A binder at this site had to solve two chemical problems at once: cover a patch of aliphatic side chains, carried mostly on β-strands, and accommodate the charged and polar loops around it. The target was a DUF4429 domain-containing protein from Streptomyces, possibly a single domain of it, and the binder was a nanobody of 123 residues. All structures and binding outcomes here came from a prediction model, and none was measured in an experiment.

Target sequence: MVTAVSPAGGEVHFDGQLITIRRTGRMARSIFGNTQLIIPIGMISSLEWREATRWHAGHLRFVTAGSLPVAVNRDRHAILFGKQQQPDFEHLRSQVQKALSQ

Starting nanobody, numbered sequentially rather than by an antibody scheme: QVKLEESGGGSVQAGGSLRLSCAASGHTYSKYLMGWFRQVPGKEREGVARINVDTGKTWYADSVRDRFTISQDNAKNTVYLQMNSLKLEDTAIYYCTLIYANNDDVGLLDIVWGQGTQVTVSS

Computed backbone of the complex, before any changes:
Amino acid sequence: MVTAVSPAGGEVHFDGQLITIRRTGRMARSIFGNTQLIIPIGMISSLEWREATRWHAGHLRFVTAGSLPVAVNRDRHAILFGKQQQPDFEHLRSQVQKALSQ
Amino acid sequence: QVKLEESGGGSVQAGGSLRLSCAASGHTYSKYLMGWFRQVPGKEREGVARINVDTGKTWYADSVRDRFTISQDNAKNTVYLQMNSLKLEDTAIYYCTLIYANNDDVGLLDIVWGQGTQVTVSS
């Protein structure tokens, strides 16, 4: 069980099979809606990663087959994070990559 | 409209066994995973066991691995959870779930929840 929280991007939970994304800020809910997004790892073709800097947010994007191209800040399968949250998202990424290789 | 019909549950002493059943009815565009979450009051729901209804591949939470077995009857749209060697910490409300695709929203999965079944394990 792994959890990563981004105050601006939302909460991500991973239980070894399901990734659950909850959008919790007022702005994030206005962009993505109130519903919980569920991504089973069997639907993921790859992970897209960008490190955070003091100038730019990082992101973790769960790429699924048949995904339409969208900007990362409007992608319901992506989470933006700041430098302070990056270690938690690095850990989440590593656990999801481990599950994908199995 | 998809419906989940749950049965089983109840009270049992620690070390005992219970079997839960869940039948799905109604129309879906495609089914993906069936299984159970459980919830202790005041805590978040947690996944227990799931089966991919097309491939038969299973998943279990670490806390129940080797004690619980999920299976399906492919003719009846029904899944079963055999719970053996029950412990006090297995006491919870067990919710059958179906995770399925809705073709109206590309790449978006929905989850349907059963009504919940109390499981109580006593010493």
């Amino acid at each position: 069980m792994v959890t990563a929280v981004s105050p601006a991007g939302g909460e991500v939970h991973f239980d070894g099979q399901l990734i659950t994304i909850r959008r919790t800020g007022r702005m994030a809910r206005s962009i993505f809606g109130n519903t919980q997004l569920i991504i089973p790892i069997g639907m993921i073709s790859s992970l897209e990663w960008r490190e955070a800097t003091r100038w730019h947010a990082g992101h973790l994007r769960f790429v699924t087959a048949g995904s339409l191209p969208v900007a990362v800040n409007r992608d319901r399968h992506a989470i933006l994070f700041g430098k302070q949250q990056q270690p938690d998202f690095e850990h989440l990424r590593s656990q999801v990559q481990k599950a994908l290789s199995q | 409209q998809v419906k989940l019909e749950e049965s089983g549950g109840g009270s049992v002493q620690a070390g005992g066994s219970l079997r839960l059943s869940c039948a799905a009815s109604g129309h879906t565009y495609s089914k993906y995973l069936m299984g159970w979450f459980r919830q202790v009051p005041g805590k978040e729901r947690e996944g227990v066991a799931r089966i991919n209804v097309d491939t038969g591949k299973t998943w279990y939470a670490d806390s129940v691995r080797d004690r619980f077995t999920i299976s399906q009857d492919n003719a009846k749209n029904t899944v079963y959870l055999q719970m053996n060697s029950l412990k006090l910490e297995d006491t919870a409300i067990y919710y059958c779930t179906l995770i399925y695709a809705n073709n109206d929203d590309v790449g978006l999965l929905d989850i349907v929840w059963g009504q919940g079944t109390q499981v109580t394990v006593s010493s």

In the starting model, CDR1 residues Tyr32 and Leu33 lay against the target's Pro40, while CDR2 residues Arg50 and Trp59 met its Asp15 and Gln17. CDR3 covered the target's Leu18, Leu37, Ile38, Pro40 and Met43 and reached its Arg76 and His77. Each mutant of the nanobody was compared with the parent, meaning the best design up to that point, and was discarded unless it improved on it.

I111E sent computed binding sharply down. Ile111, in CDR3, had rested on the target's Ile38, and with glutamate the model could no longer place the nanobody reliably. A carboxylate against an aliphatic side chain would lose water without gaining a partner, a likely reason for the drop.

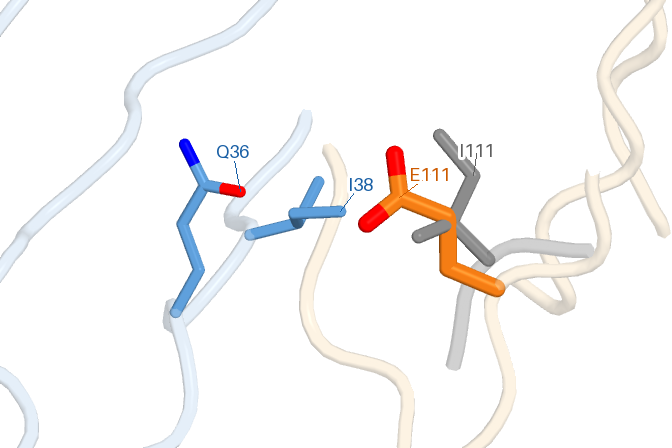
I111E overlaid on the parent's pose near target Gln36 and Ile38, with the old side chain gray, the new one orange and target residues blue. Dashes in these pictures mark polar contacts in a single prediction; the discussion ignores those that don't recur across predictions.

With I99E/G107M, predicted affinity was much lower. In the parent's CDR3, Ile99 touched the target's Leu18 and the Gly107 backbone hydrogen-bonded to its His77. The mutant had no dependable binding mode. Either charge beside the leucine or bulk in place of glycine could have been responsible.

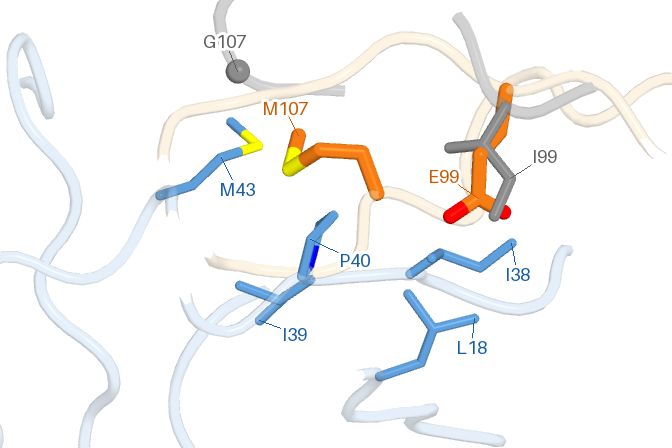
I99E/G107M overlaid on the parent's pose near target Leu18, Ile38 and Pro40.

N52S underperformed by a wide margin in silico. Neither residue at this CDR2 position made a lasting contact with the target. Elsewhere, Tyr32 and Leu33 left the target's Pro40 and Ile99 left its Leu18, although Leu109 gained packing and a backbone hydrogen bond with its Ile38. Asn52 may have supported the loops indirectly, but the contacts did not show how.

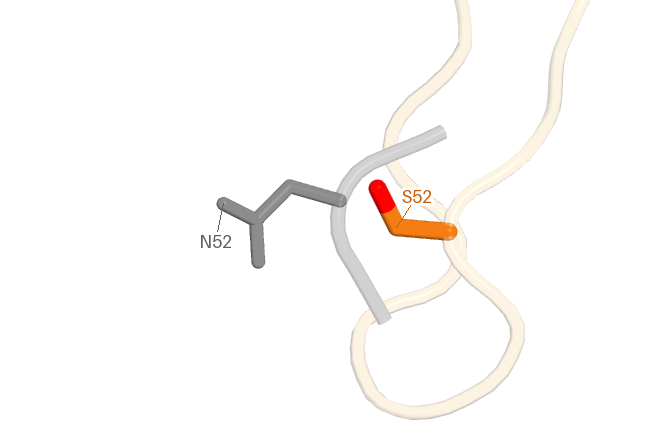
N52S, with no target residue close enough to draw.

The predicted effect of I99V was strongly negative. Valine kept the branched, nonpolar character of the isoleucine that touched the target's Leu18, yet the complex became uncertain. Since only a methylene was removed, the position seemed to need reach as well as hydrophobicity.

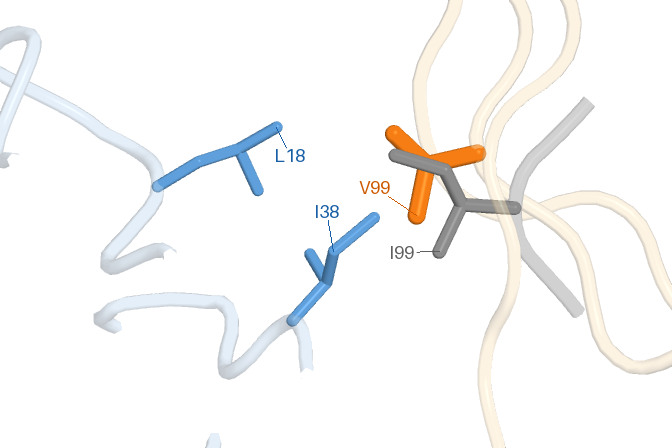
I99V beside target Leu18 and Ile38.

Y32K/R50G/G107D gave far lower predicted affinity, and no convincing complex. Tyr32 had covered the target's Pro40 and Met43. Arg50 had formed a salt bridge with its Asp15, hydrogen-bonded to Gln17 and leaned on Gln17 and Leu18, none of which a glycine could reproduce. Gly107, the backbone partner of the target's His77, changed too, so the cause could not be isolated.

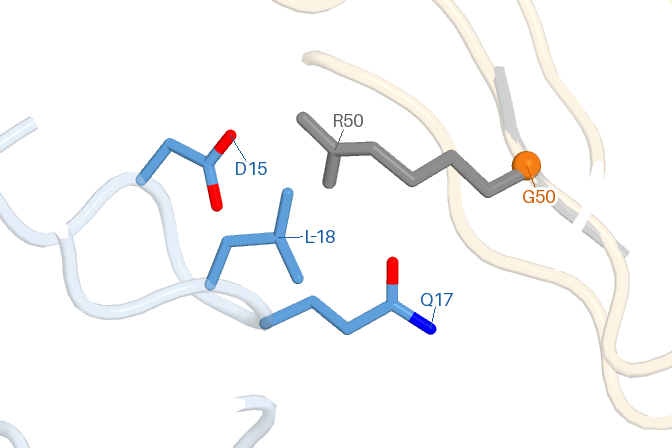
R50G, from the triple mutant, overlaid on the parent's pose near target Asp15, Gln17 and Leu18.

Y32K/I99Y raised computed binding and became the parent. Tyr99 spanned the target's Leu18 and Ile38, where isoleucine had reached only Leu18, while Lys32 gave up the contacts with Pro40 and Met43. The pose shifted: Leu33 moved from the target's Pro40 to its Leu18, Trp59 hydrogen-bonded to the Asp15 backbone, and Asp105 hydrogen-bonded to His77. Arg50 lost its packing against the target's Gln17, and Leu109 lost Met43. The longer aromatic side chain was a plausible source of the gain, though it was not tested alone.

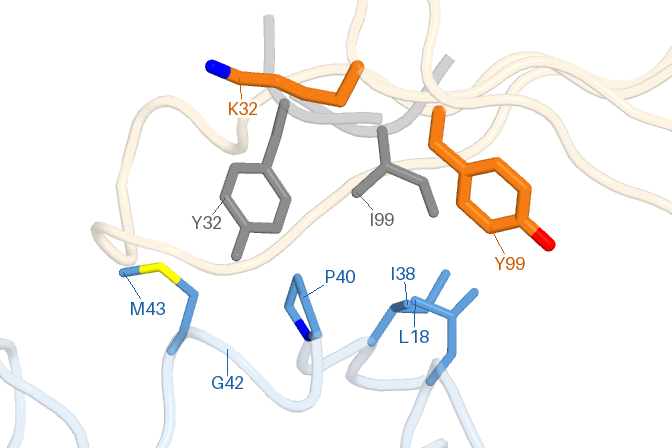
Y32K/I99Y with target Leu18, Ile38, Pro40 and Met43.

For N102A, computed binding fell steeply. This CDR3 position had no persistent target contact before or after, but nearby Asp105 lost its salt bridge to the target's Arg76 and its hydrogen bond to His77. Asparagine often stabilizes turns, so Asn102 may have held the loop in a shape that presented Asp105.

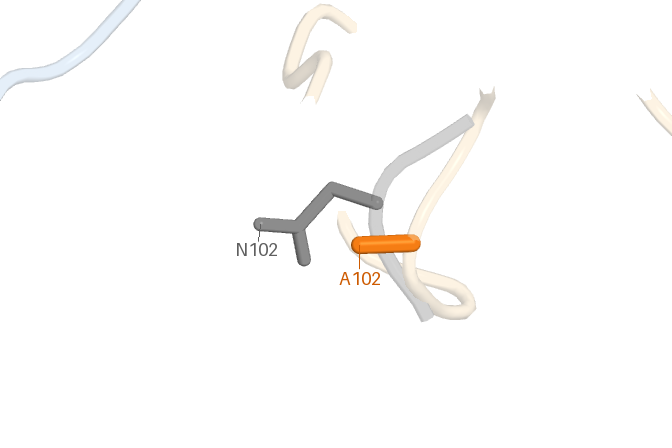
N102A, with no target residue within drawing range.

D105W/L108I had a large negative predicted effect. Trp105 lay against the target's Leu68 and Arg76, replacing the aspartate's polar bonds to Arg76 and His77. Ile108 kept the leucine's contacts with the target's Leu37 and Ile39 and added His77. The extra packing apparently did not compensate for the lost polar bonds, although β-branching at 108 could also have strained CDR3.

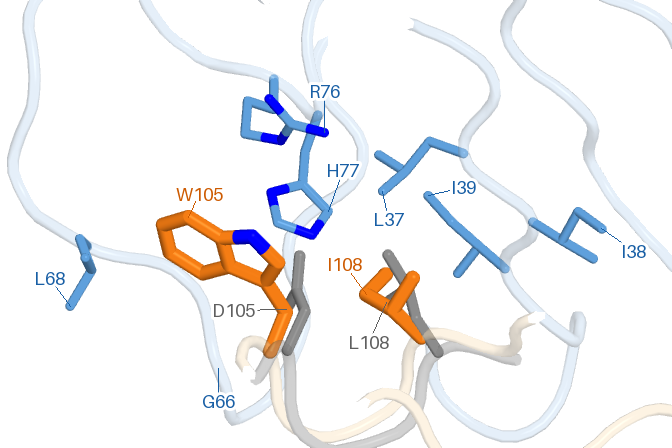
D105W/L108I among target Leu37, Ile39, Leu68, Arg76 and His77.

R50K/L108Y/I111V badly underperformed the parent in silico, leaving the binding geometry unresolved. Lysine kept the charge facing the target's Asp15 but lacked the guanidinium that could also bond to Gln17. Tyrosine put a ring where leucine had met the target's Leu37 and Ile39, and valine shortened the side chain on Ile38. Any of these might have been costly.

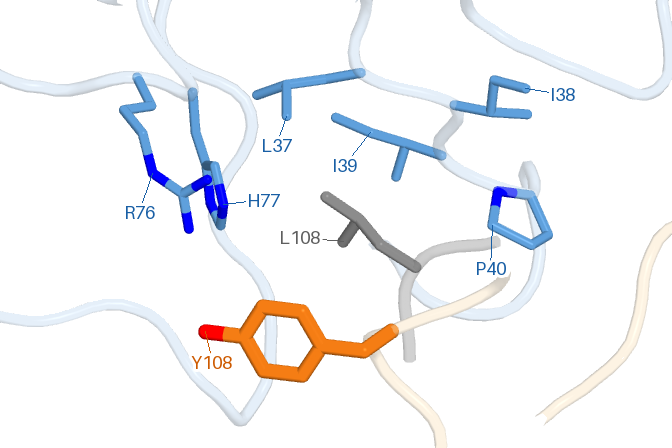
L108Y, from the triple mutant, overlaid on the parent's pose near target Leu37, Ile39 and His77.

With L108A, predicted affinity was higher, and the mutation was carried forward. Leu108 had sat against the target's Leu37 and Ile39, whereas alanine only grazed Leu37 and Ile38. In exchange, Val106 formed a backbone-to-backbone hydrogen bond with the target's Gly66, and Asp105 settled against His77. Removing bulk probably let CDR3 seat better, which outweighed the lost hydrophobic contact.

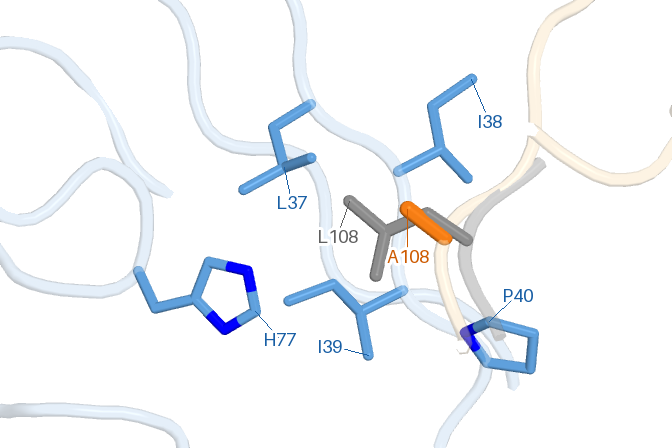
L108A near target Leu37, Ile38, Ile39 and His77.

R50L/G107E/A108G drove computed binding far down, with no trustworthy pose. Leucine could not replace Arg50's bonds to the target's Asp15 and Gln17. Glutamate brought charge to where Gly107 had skimmed the target's Ile38, Ile39, Pro40 and Met43, and Gly108 may have loosened the loop. Their separate effects were unknown.

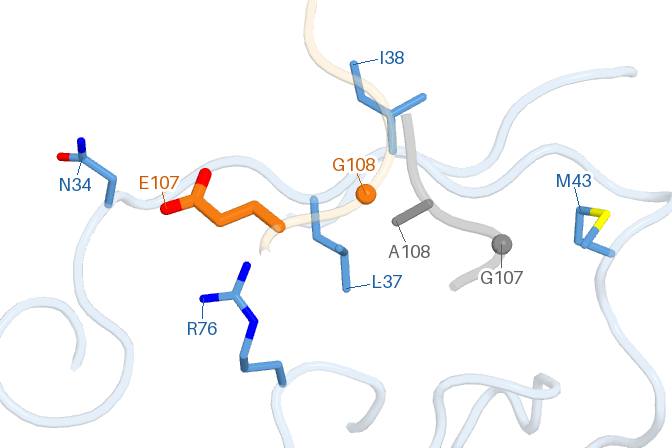
G107E/A108G, from the triple mutant, overlaid on the parent's pose near target Leu37, Ile38 and Met43.

Predicted affinity was also much lower for D105E/G107V/I111T. Glu105 lost the aspartate's hold on the target's His77, Val107 touched Thr64, and Thr111 only brushed Ile38. Ala108 gained contact with the target's Leu37, but Val106 lost its bond to Gly66, Leu109 its packing with Ile38, and Leu33 its contact with Leu18. The pattern suggested a displaced CDR3, without singling out one mutation.

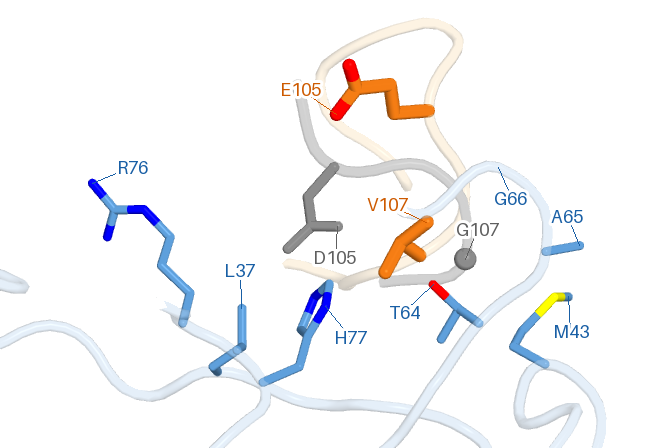
D105E/G107V, from the triple mutant, near target Thr64, Gly66, Arg76 and His77.

L33R/Y99W/L109Y produced a strongly negative predicted effect, and the model found no reliable arrangement. Leu33 and Tyr99 had shared the target's Leu18, Tyr99 also touched Ile38, and Leu109 lay over Ile38 and Pro40 while bonding to the Ile38 backbone. A charge and two larger rings, introduced together, may have been more than this nonpolar center could accept.

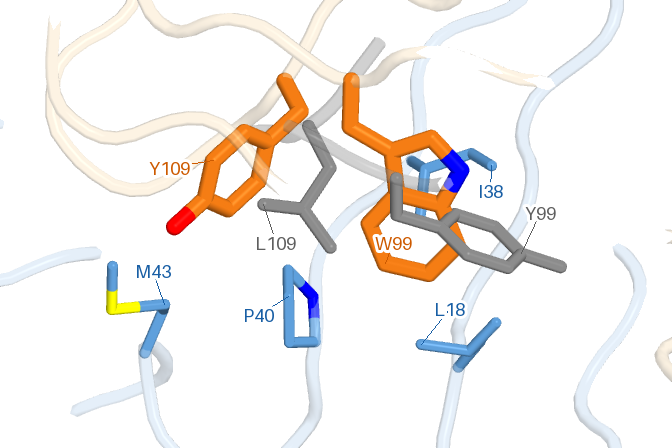
Y99W/L109Y, from the triple mutant, with target Leu18, Ile38, Pro40 and Met43.

W59E lowered computed binding greatly. The CDR2 tryptophan had lain along the target's Asp15 and Gln17 and hydrogen-bonded to the Asp15 backbone. Glutamate retained only the Gln17 contact, the pose shifted, and Arg50 lost its hydrogen bond to Gln17. Removing the indole's broad face and NH donor, while placing an acid near the target's aspartate, was the likely explanation.

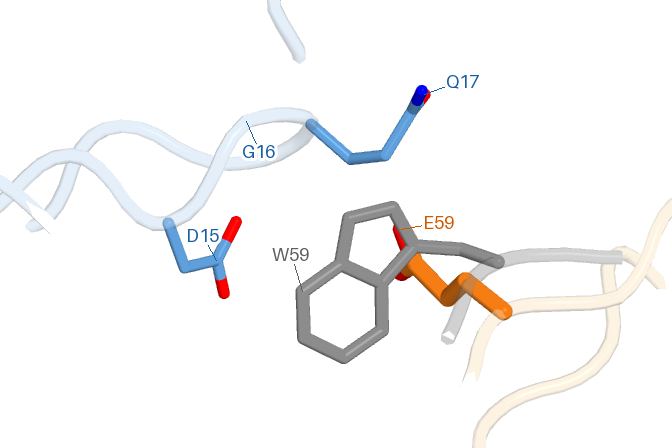
W59E beside target Asp15, Gly16 and Gln17.

K32Y/A101W/V106P outperformed the parent in silico and replaced it. Neither Lys32 nor Ala101 had engaged the target steadily. The restored Tyr32 now met its Pro40, and Trp101 covered Pro40 and Met43. Pro106 kept the backbone hydrogen bond to the target's Gly66 and added packing against Ala65 and Gly66. Aromatic rings suit proline and methionine surfaces, and Pro106 may have stiffened CDR3, but the gain belonged to the three jointly.

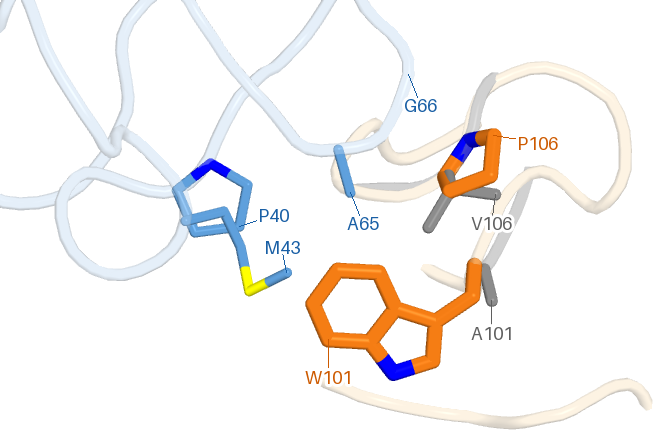
A101W/V106P, from the triple mutant, with target Pro40, Met43, Ala65 and Gly66.

For D105L/P106I, predicted affinity was lower. Leu105 made only glancing contact with the target's Leu37 and Arg76 and could not supply the aspartate's hydrogen bond to His77. Ile106 still touched the target's Gly66 but lost the backbone bond and the Ala65 contact. This edge of the site appeared to reward polar geometry over added hydrophobicity.

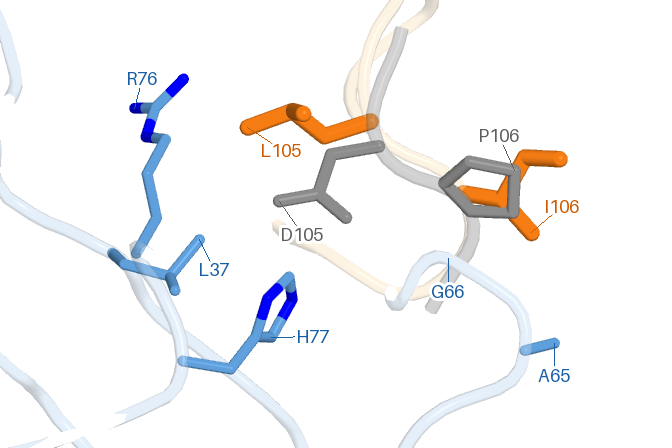
D105L/P106I near target Leu37, Ala65, Gly66, Arg76 and His77.

Computed binding went down with L33Y. Tyrosine kept the leucine's contact with the target's Leu18 and added a hydrogen bond to Gln17, so the contacts did not explain the decline. The ring may simply have been a poorer fit in the space around Leu18.

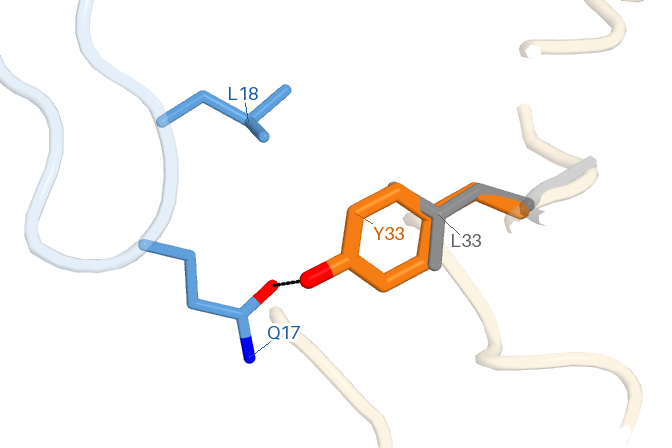
L33Y beside target Gln17 and Leu18.

R50F/G107D/L109V fell far short of the parent in silico and could not be placed with confidence. Phenylalanine had no way to make Arg50's bonds to the target's Asp15 and Gln17, Asp107 put charge by the hydrophobic strand, and valine shortened the side chain covering the target's Ile38 and Pro40. Each was a plausible liability.

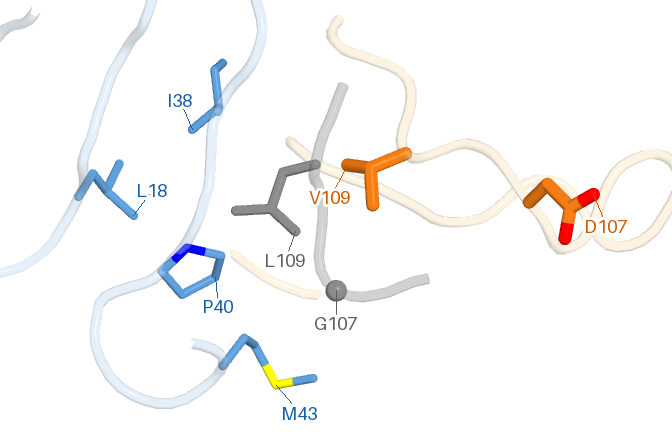
G107D/L109V, from the triple mutant, overlaid on the parent's pose near target Ile38, Pro40 and Met43.

The predicted effect of P106S/L109P was severely negative, with no well-defined complex. Serine removed the ring that had fitted against the target's Ala65 and Gly66. Proline at 109, lacking an amide hydrogen, probably disrupted the backbone pairing with the target's Ile38 as well as the leucine's packing, though the two mutations were not separated.

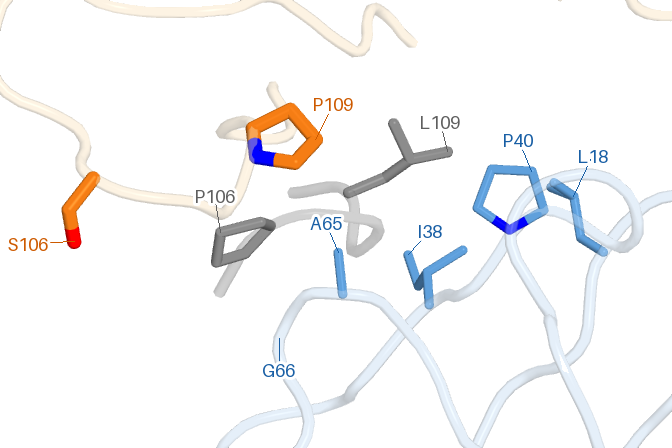
P106S/L109P overlaid on the parent's pose near target Ile38, Pro40, Ala65 and Gly66.

The best design overall was the K32Y/A101W/V106P mutant, which differed from the start by I99Y/A101W/V106P/L108A. Its predicted affinity was far higher than the starting nanobody's, and its interface was modelled with confidence. That interface also included a salt bridge from framework Glu44 to the target's Arg22.

Final nanobody: QVKLEESGGGSVQAGGSLRLSCAASGHTYSKYLMGWFRQVPGKEREGVARINVDTGKTWYADSVRDRFTISQDNAKNTVYLQMNSLKLEDTAIYYCTLYYWNNDDPGALDIVWGQGTQVTVSS

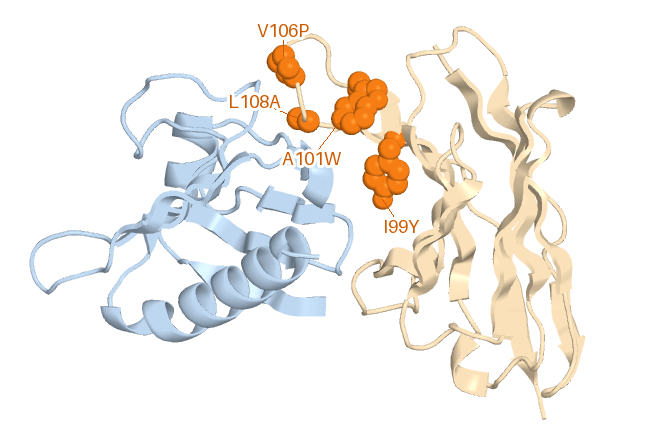
The final complex, with the target pale blue, the binder pale orange and side chains that differ from the start as orange spheres.

The predictions favored a binder that covered the target's Leu18, Ile38, Pro40 and Met43 with closely fitted hydrophobic side chains: leucine at 33 and 109, isoleucine at 111, and aromatics at 32, 99 and 101. On one rim, they favored Arg50 and Trp59 against the target's Asp15 and Gln17. On the other, they favored Asp105 bonding to its His77, Pro106 against Ala65 and Gly66, and small residues, Gly107 and Ala108, leading into the backbone pairing of Leu109 with the target's Ile38. The evidence for Arg50, Asp105, Gly107, Leu109 and the aromatics at 32 and 101 came only from combined mutations. The changes to avoid, by these predictions, were acid at 59 or 111, a shorter side chain at 99, extra bulk at 33 or 107, a large residue at 108, and replacement of Asn52 or Asn102, which mattered despite making no steady contact with the target.